Mutating an antibody Fv against a Ruminococcus DUF4352 domain-containing protein

The target is a DUF4352 domain-containing protein from Ruminococcus: MKKTLGRMLSLLMGGVLLLTAAGCGKKEKGSVRDVNDGAAETTATTKEPRKVDVQTGEVGAEVSVQDVYVTVDKAYLPSYTFTDNDQDIGIIFFQITIRNESDRAISANMLSRSYAIETDGESYPGVTVRSSRFIYRQFGEGTEDFSDPIEIGETRQGYICLEVPADFQVATLMYFPGAGVLDWSEAYTFEFPRAEMEPAPDPVMPF

The starting Fv, numbered sequentially along each chain, is: VH: QVQLQQSGTELKKPGASVKISCKATGYTFTDYYMEWIKQRPGHGLEWIGEINPKNGKTNYNENFKGKATFTANTSSNTVYMQLSSLTSEDSAVYYCARYDYREETFYWGQGTLVTVSA VL: DIVMTQSQKFMSTSVGDRVSVTCKASQNVNNTLAWYQEKPGQSPKTLIYSATSRKSGVPDRFTGSASGTDFTLTITNVQSEDLAEYFCQQNHKLLVTFGGGTKLEIK

A model of the two together, with the target as the first chain:
């Protein structure tokens, strides 16, 4: 289990980690999507799996690093999928609560770098975090999507949308509390067997 | 190679309707939403709405509800937009475009000029 | 509704120059912003997605940048084939909106 997670994280994290820390040309404003597109992969020089200190998180319980408290509240599984280049693509909506007791605002850019997903023991290649448009089609305009900074002392609950293979059986959400400073050495995992996920409600704007 | 081929120029009288076609080749038709966009000189671009060819579901800009109707024919890989009760305000170039959900951008057709005049 | 403003309707430049086309969103669009190039007689083509990501096959002289709600498409070493209209698009909200466009003329 940990050995598989380490290998998966090495593949995924190698790509993400290499995007911004290594480059003087880091893309501060659009790095969310470029980081996940593999820009970080350009500086990986070793085949050895990176060791990630992985801790199992509990759904509904806070995890914390440096006075930022994150709760993975639940996951919603939509009944619909998308097809791209003859592959069925699914999505999962995770409801997340973030309580910022740190000494600075948490930017949207840092939040989008903080999540990855593994399905059935394998990392999902490419960009997995989907835009707010998916959240708004599902839950409506004005749904909290963490697009504005979380201020000092603020608690917010909202959604993220992650792409998965349509036929996954177990999804593992990974939270990297150091991602905002380009540190993926620590992760919390939250396991979601498909059969136990809550069905997403009907989208307010149909797919 | 992805290609969106739209039907030709339409000349219509006020009060008529028009149906514009958009035939897709070079990709799996049902995998991607099809978008419709109106371009009037001096008024910029307006998103009209979209259709999912897999299930026929549609989303319309509120300003075009009752004006535009989208349909899709999966046998011919073609989407259609019908514009009803035409007025001079409907004179424009109309584009179909394939939505790329990963980039969230459009791949555009060549456009169809519709002219409404007495 | 999110209003996308391109305040420069026309720009004139010369081959080899550097030019910047601007686009301002009326509210946060979380960098879900595209830049398109529309050459005379041709369909619009994507240059930049996600505010700063260059689409595959687009020359590296095209660069997107963002600061809050202010977006810029920069063209360095302008070429004669860059004669086009350039417009921005946001996909943050369900209602897609576009900038008014900027026509680039090359002397």
């Amino acid at each position: 289990m940990k050995k598989t997670l380490g290998r998966m994280l090495s593949l995924l994290m190698g790509g993400v980690l290499l995007l911004t820390a290594a480059g003087c040309g880091k893309k501060e404003k659009g790095s969310v999507r470029d980081v996940n597109d593999g820009a970080a992969e350009t500086t990986a020089t070793t085949k050895e799996p990176r060791k990630v200190d992985v801790q199992t998180g509990e759904v509904g319980a806070e995890v914390s690093v440096q006075d930022v408290y994150v709760t993975v509240d639940k996951a919603y599984l939509p009944s619909y999928t998308f097809t791209d280049n003859d592959q069925d693509i699914g999505i999962i909506f995770f409801q997340i609560t973030i309580r910022n007791e740190s000494d600075r605002a948490i930017s949207a850019n840092m939040l989008s770098r903080s999540y990855a997903i593994e399905t059935d023991g394998e990392s999902y290649p490419g960009v997995t975090v989907r835009s707010s448009r998916f959240i708004y089609r599902q839950f409506g305009e004005g749904t909290e999507d963490f697009s504005d900074p979380i201020e000092i002392g603020e608690t917010r609950q909202g959604y993220i949308c992650l792409e998965v293979p349509a036929d996954f059986q177990v999804a593992t959400l990974m939270y990297f509390p150091g991602a905002g400073v380009l540190d993926w050495s620590e992760a919390y995992t939250f396991e979601f067997p498909r059969a136990e996920m809550e069905p997403a409600p009907d989208p307010v704007m149909p797919f | 190679q992805v290609q969106l081929q739209q039907s030709g120029t339409e000349l219509k009288k006020p009060g008529a309707s028009v149906k514009i076609s958009c035939k897709a080749t070079g990709y799996t038709f049902t995998d991607y939403y099809m978008e419709w966009i109106k371009q009037r000189p001096g008024h910029g671009l307006e998103w009209i709405g979209e259709i999912n060819p897999k299930n026929g579901k549609t989303n319309y800009n509120e300003n075009f509800k009752g004006k535009a109707t989208f349909t899709a024919n999966t046998s011919s890989n073609t989407v259609y937009m019908q514009l009803s009760s035409l007025t001079s305000e409907d004179s424009a170039v109309y584009y179909c475009a394939r939505y790329d959900y990963r980039e969230e951008t459009f791949y555009w057709g060549q456009g169809t000029l519709v002219t409404v005049s007495a | 509704d999110i209003v996308m403003t391109q305040s420069q309707k026309f720009m004139s430049t010369s081959v080899g120059d550097r030019v910047s086309v601007t686009c301002k969103a009326s509210q946060n669009v979380n960098n879900t912003l595209a830049w398109y190039q529309e050459k005379p007689g041709q369909s619009p083509k994507t240059l930049i997605y996600s505010a700063t990501s260059r689409k595959s096959g687009v020359p590296d002289r095209f660069t997107g940048s963002a600061s809050g709600t202010d977006f810029t498409l920069t063209i360095t070493n302008v070429q004669s084939e860059d004669l086009a209209e350039y417009f921005c698009q946001q996909n943050h909200k369900l209602l897609v909106t576009f900038g008014g466009g900027t026509k680039l003329e090359i002397k």

All structures and binding effects here are model predictions, so experiments might show something different.

Trial 1. Problem: What verdict does VL V96L earn for binding the target? Solution: Very unfavourable; predicted binding falls sharply. VL V96, in CDR-L3, only grazes target R133, and with leucine the complex cannot be modelled reliably. There may be no room for a longer side chain.

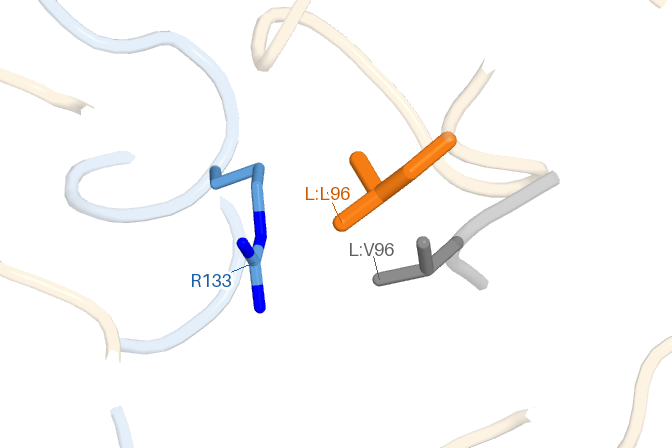
VL V96L beside target R133, with the old side chain gray, the new one orange and target residues blue. Each close-up shows one of several predicted models, with close polar atoms joined by dashes; the discussion ignores those that don't recur across predictions.

Trial 2. Problem: Is binding tighter or looser after VL S53E and VL N91R? Solution: Much looser, the model predicts. VL S53 (CDR-L2) lightly brushes target D34 and VL N91 (CDR-L3) target R133, while the mutant finds no dependable placement. Each mutation could bring like charges together, but their effects cannot be separated.

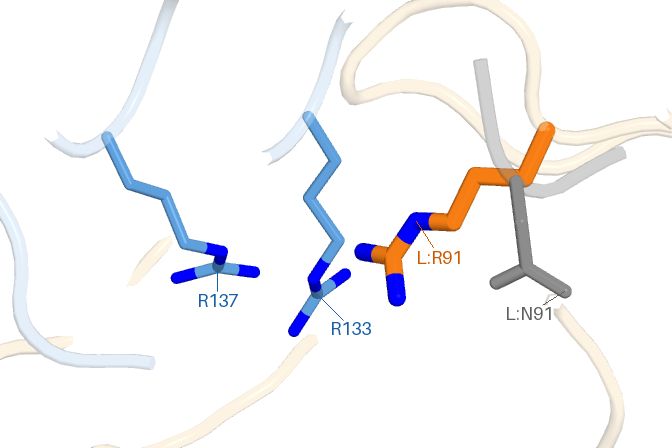
VL N91R with target R133 and R137.

Trial 3. Problem: Do VH T30K and VH D100S improve complementarity at the interface? Solution: Yes, predicted binding improves, and this becomes the parent sequence. VH position 30 (CDR-H1) has no lasting contact either way. In CDR-H3, VH D100 had none, but serine hydrogen-bonds to target D84, as do the VH Y101 and R102 backbones in the shifted pose. Removing an acid near D84 plausibly helps, though neither mutation is tested alone.

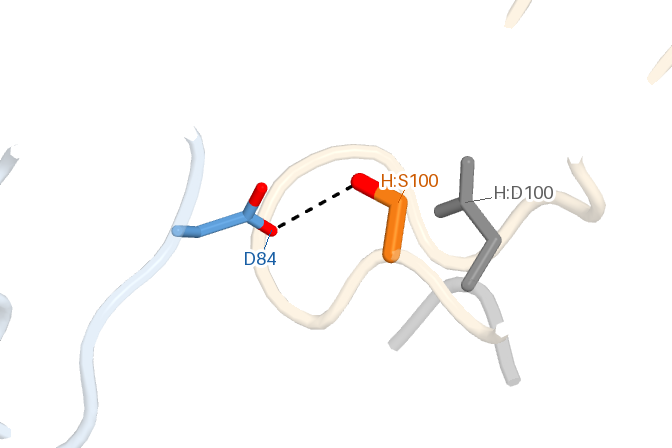
VH D100S with target D84.

Trial 4. Problem: What impact does VL K93Y have on binding strength? Solution: Predicted strength is essentially unaffected, so the parent sequence stays. The CDR-L3 lysine forms a salt bridge with target D145 and hydrogen bonds to R133, Y136 and S147; tyrosine keeps only the packing against Y136. New packing of VH Y101 on target F134 may compensate.

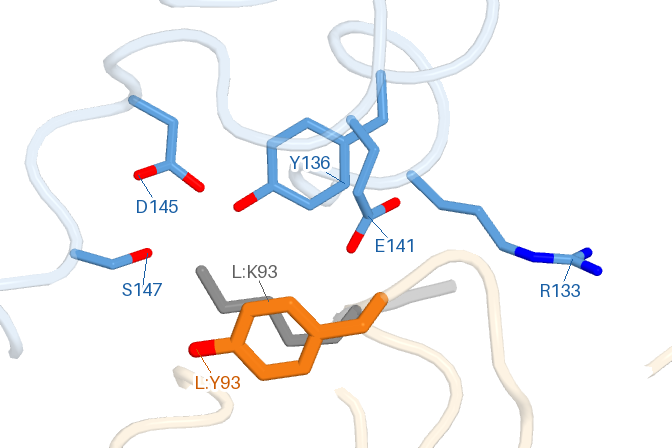
VL K93Y with target R133, Y136, D145 and S147.

Trial 5. Problem: Is the effect of VH R102S with VL N91D on affinity positive, negative or null? Solution: Negative, as modelled. VH R102, in CDR-H3, reaches target Q87, I89 and E163; serine holds D84 and R130 but loses those three. VL D91 gains a salt bridge with target R133, yet the VL K93 and L94 backbones let go of that residue. The losses apparently outweigh the new charge pair.

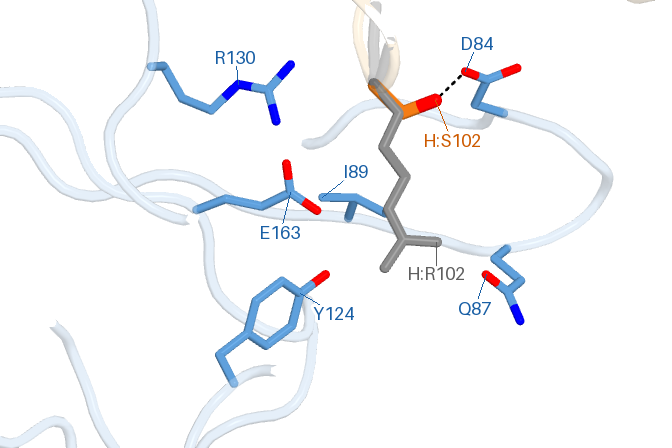
VH R102S with target D84, Q87, I89, R130 and E163.

Trial 6. Problem: Are VH S100D and VL N91S likely to make the binder stickier? Solution: No, it is predicted to be less sticky. Restoring the VH aspartate removes the hydrogen bond to target D84. VL N91 has come to hydrogen-bond with target S131 and R133 in the parent sequence, whereas serine scarcely reaches them. Either loss could be responsible.

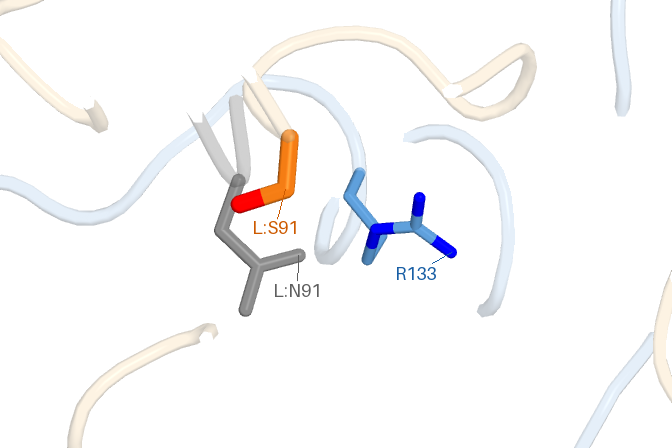
VL N91S with target R133.

Trial 7. Problem: What is the verdict on VH E104Y with VL N91W? Solution: Unfavourable; computed binding goes down. In CDR-H3, tyrosine still hydrogen-bonds to target R130 and S131 but gives up the glutamate's salt bridge with R130. VL W91 rests against target R133 without the asparagine's hydrogen bonds. Aromatic bulk seems a poor substitute on this polar patch.

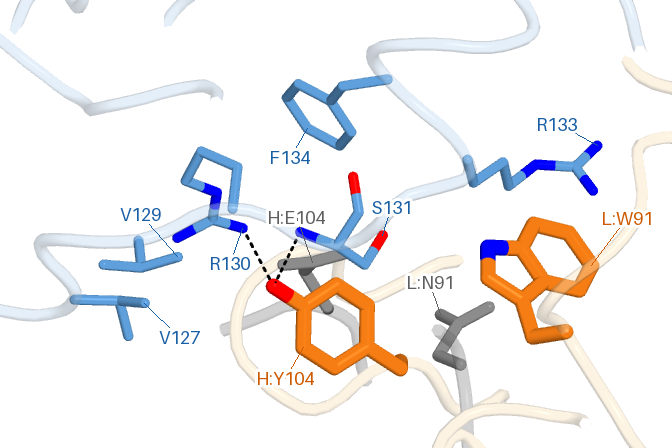
VH E104Y and VL N91W with target R130, S131, R133 and F134.

Trial 8. Problem: Tighter or looser after VL N30K and VL A51L? Solution: Far looser, by prediction. VL N30 (CDR-L1) skims target A108 and S112, while lysine forms salt bridges with E144, D145 and D148. VL position 51 (CDR-L2) makes no steady contact either way. The pose shifts and VH Y32 and Y101 lose contacts with target D84, so attractive local pairs may come at a cost elsewhere.

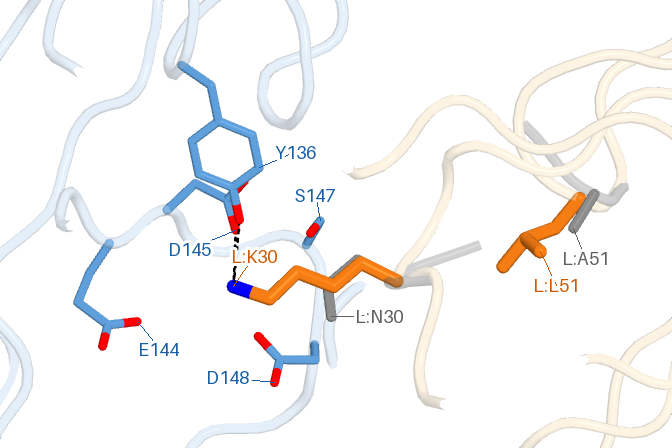
VL N30K and VL A51L with target E144, D145 and D148, the old binder laid onto the new pose.

Trial 9. Problem: Do VH R102S and VL L94F give a better fit to the target? Solution: No, modelled binding worsens. VH S102 again loses target Q87, I89 and E163, and this time R130 too. In CDR-L3, phenylalanine keeps the leucine's contacts with target R133, E141 and M205 but leaves Y136. The missing arginine is a suspect, though not isolated.

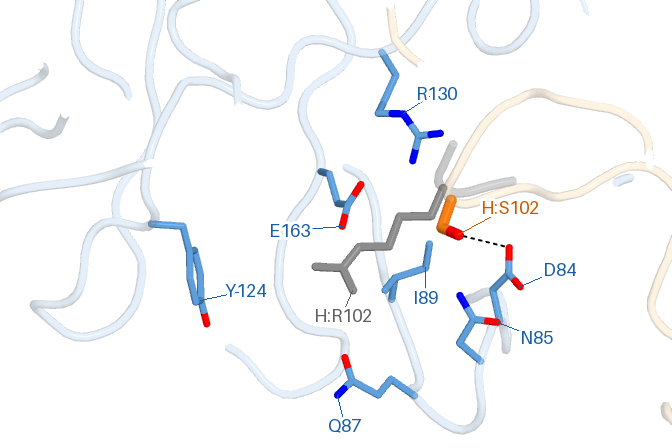
VH R102S with target D84, Q87, I89, R130 and E163.

Trial 10. Problem: How does VH E104Y alone affect binding strength? Solution: Predicted strength decreases. Tyrosine merely lies against target R130 and S131, where glutamate made a salt bridge and hydrogen bonds, and the CDR-H3 backbone loses its bonds to target D84. This suggests the acid helps anchor the whole loop.

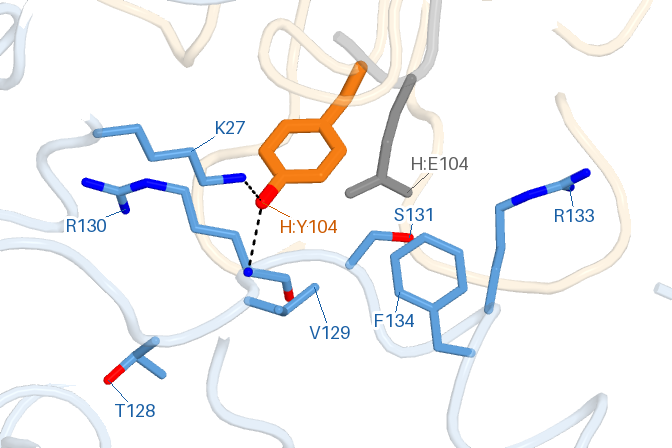
VH E104Y with target R130, S131 and F134.

Trial 11. Problem: Do VH Y32R and VL T32P have a positive, negative or null effect on affinity? Solution: Negative, the model says. In CDR-H1, arginine trades the tyrosine's packing on target D84 for a salt bridge, but the VH Y101 and R102 backbones lose that same residue. VL position 32 (CDR-L1) packs against target S131 either way. The arginine may compete with CDR-H3, although proline could also contribute.

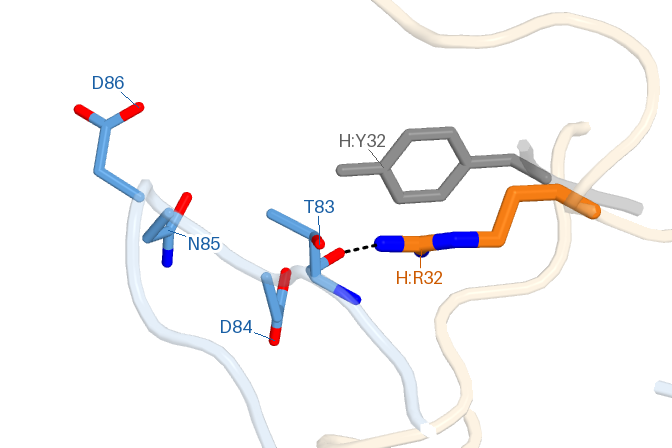
VH Y32R with target T83, D84 and N85.

Trial 12. Problem: Is VL H92D likely to make the binder stickier? Solution: Yes, predicted binding is stronger, and this becomes the parent sequence. The CDR-L3 aspartate keeps the histidine's hydrogen bonds to target S132 and R133, and VL N30 gains one to S132 as the pose shifts. A smaller side chain may seat better here. Still, it loses target S147 and sits near the like-charged D145, so the contacts do not fully explain the gain.

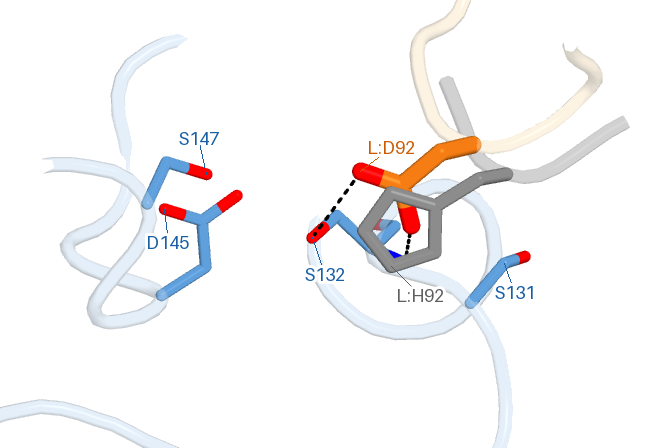
VL H92D with target S131, S132, D145 and S147.

Trial 13. Problem: What verdict do VH E104Y and VL N30G receive? Solution: Strongly unfavourable; predicted binding drops steeply. No trustworthy complex emerges. The mutations remove the glutamate that pairs with target R130 and the asparagine that bonds to S132. The tyrosine already hurt the previous parent sequence, and glycine may add to the damage.

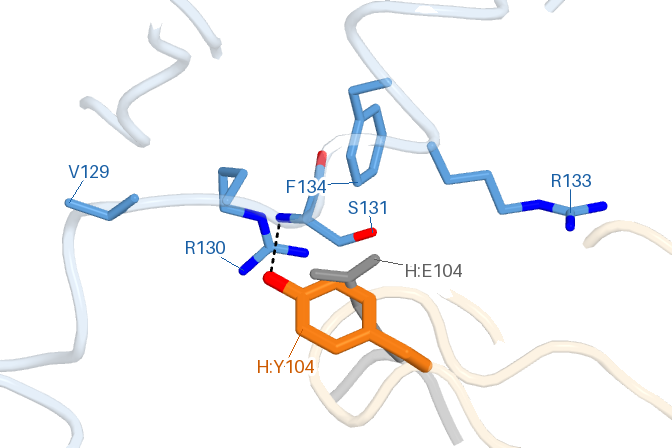
VH E104Y with target R130, S131 and F134.

Trial 14. Problem: Does VH T105G tighten or loosen binding? Solution: It is predicted to loosen it greatly. This CDR-H3 threonine has no persistent target contact, yet the glycine variant cannot be placed with confidence. Contacts do not explain this; perhaps glycine leaves the loop too flexible.

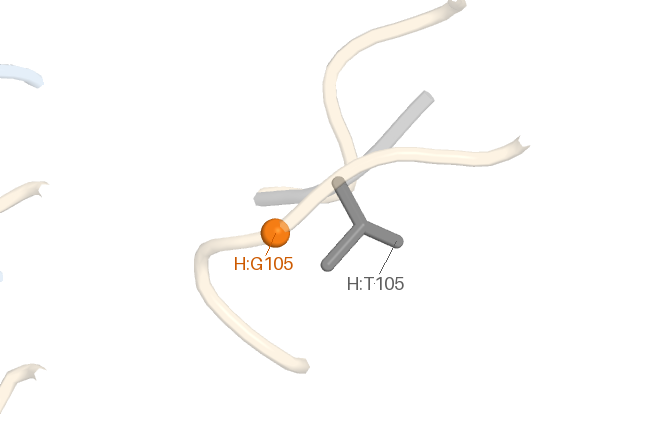
VH T105G, with no target residue close enough to draw.

Trial 15. Problem: Does VH R102M improve complementarity? Solution: No, computed binding is far worse. Methionine packs against target F82, D84 and I89, but the salt bridge with E163 and hydrogen bonds to Q87, D84 and R130 disappear. Length alone seems insufficient: the site appears to need arginine's charged, hydrogen-bonding tip.

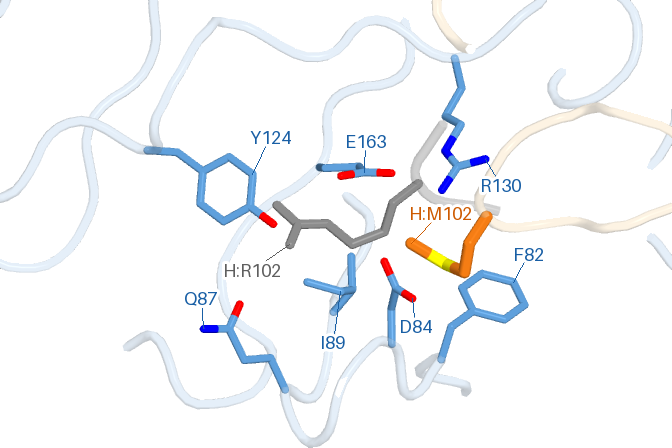
VH R102M with target F82, D84, Q87, I89 and E163.

Trial 16. Problem: What does VL L94Y do to binding strength? Solution: Predicted strength decreases sharply. Tyrosine still touches target E141 and M205 but loses the leucine's packing on Y136 and backbone hydrogen bond to R133. Phenylalanine also lost Y136, so aromatic rings probably fit this spot poorly.

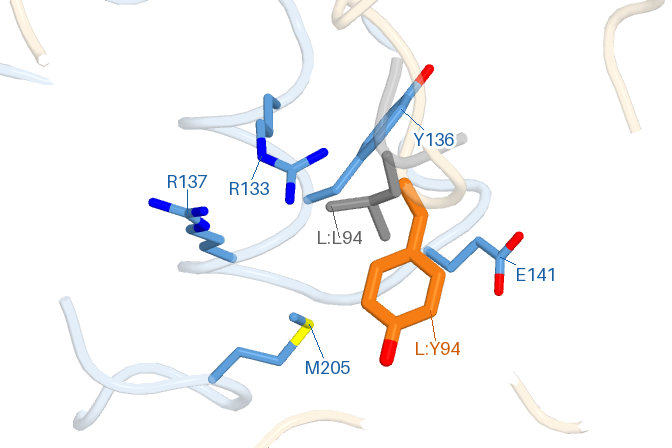
VL L94Y with target R133, Y136, E141 and M205.

Trial 17. Problem: Is the effect of VL T32I on affinity positive, negative or null? Solution: About null, as predicted, and the parent sequence stays. Both branched side chains pack against target S131, suggesting the threonine hydroxyl is dispensable. Gains and losses elsewhere appear to balance.

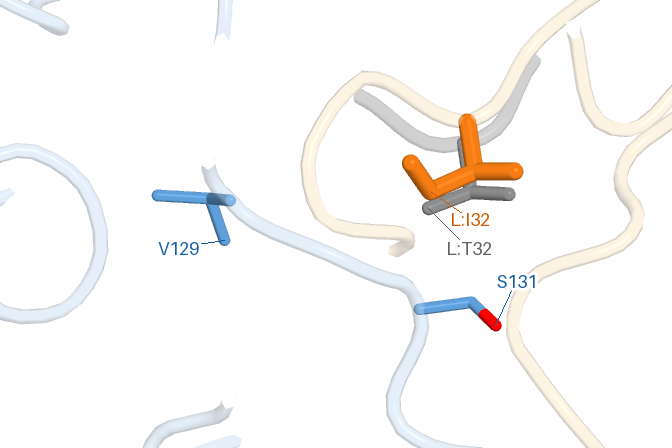
VL T32I with target V129 and S131.

The best design carries VH T30K, VH D100S and VL H92D. It is predicted to bind far better than the starting Fv, with moderate confidence in the modelled interface. Its sequence is: VH: QVQLQQSGTELKKPGASVKISCKATGYTFKDYYMEWIKQRPGHGLEWIGEINPKNGKTNYNENFKGKATFTANTSSNTVYMQLSSLTSEDSAVYYCARYSYREETFYWGQGTLVTVSA VL: DIVMTQSQKFMSTSVGDRVSVTCKASQNVNNTLAWYQEKPGQSPKTLIYSATSRKSGVPDRFTGSASGTDFTLTITNVQSEDLAEYFCQQNDKLLVTFGGGTKLEIK

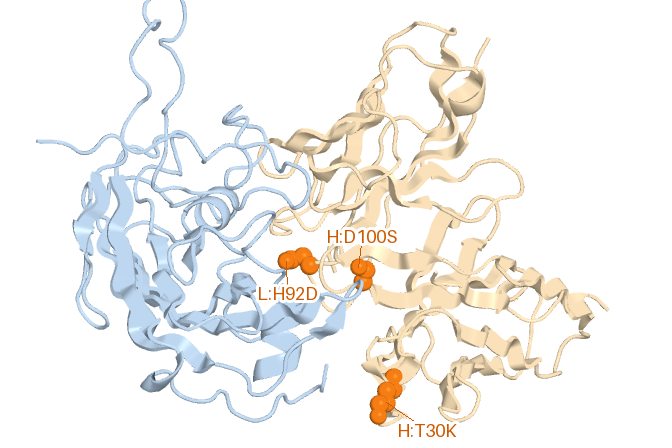
The whole final complex, with the target pale blue, the binder pale orange and side chains that differ from the start as orange spheres.

What does this target want? The predictions favor a polar CDR-H3: a small, neutral hydrogen-bonding residue at VH 100 for target D84, arginine at VH 102 for Q87 and E163, and glutamate at VH 104 for R130 and S131, with threonine kept at VH 105. In CDR-L3 they favor asparagine at VL 91 and aspartate at VL 92 along target S131 to R133, and leucine at VL 94 against Y136 and M205. VH E50 pairs with target R133 and R137, and VH Y33 packs against R137 and F207, though neither is varied here.

VL 93 tolerates tyrosine and VL 32 isoleucine. The predictions argue against aromatics at VH 104 or VL 94, an uncharged VH 102, leucine at VL 96, and new salt bridges that come at the expense of backbone hydrogen bonds to target D84 or R133.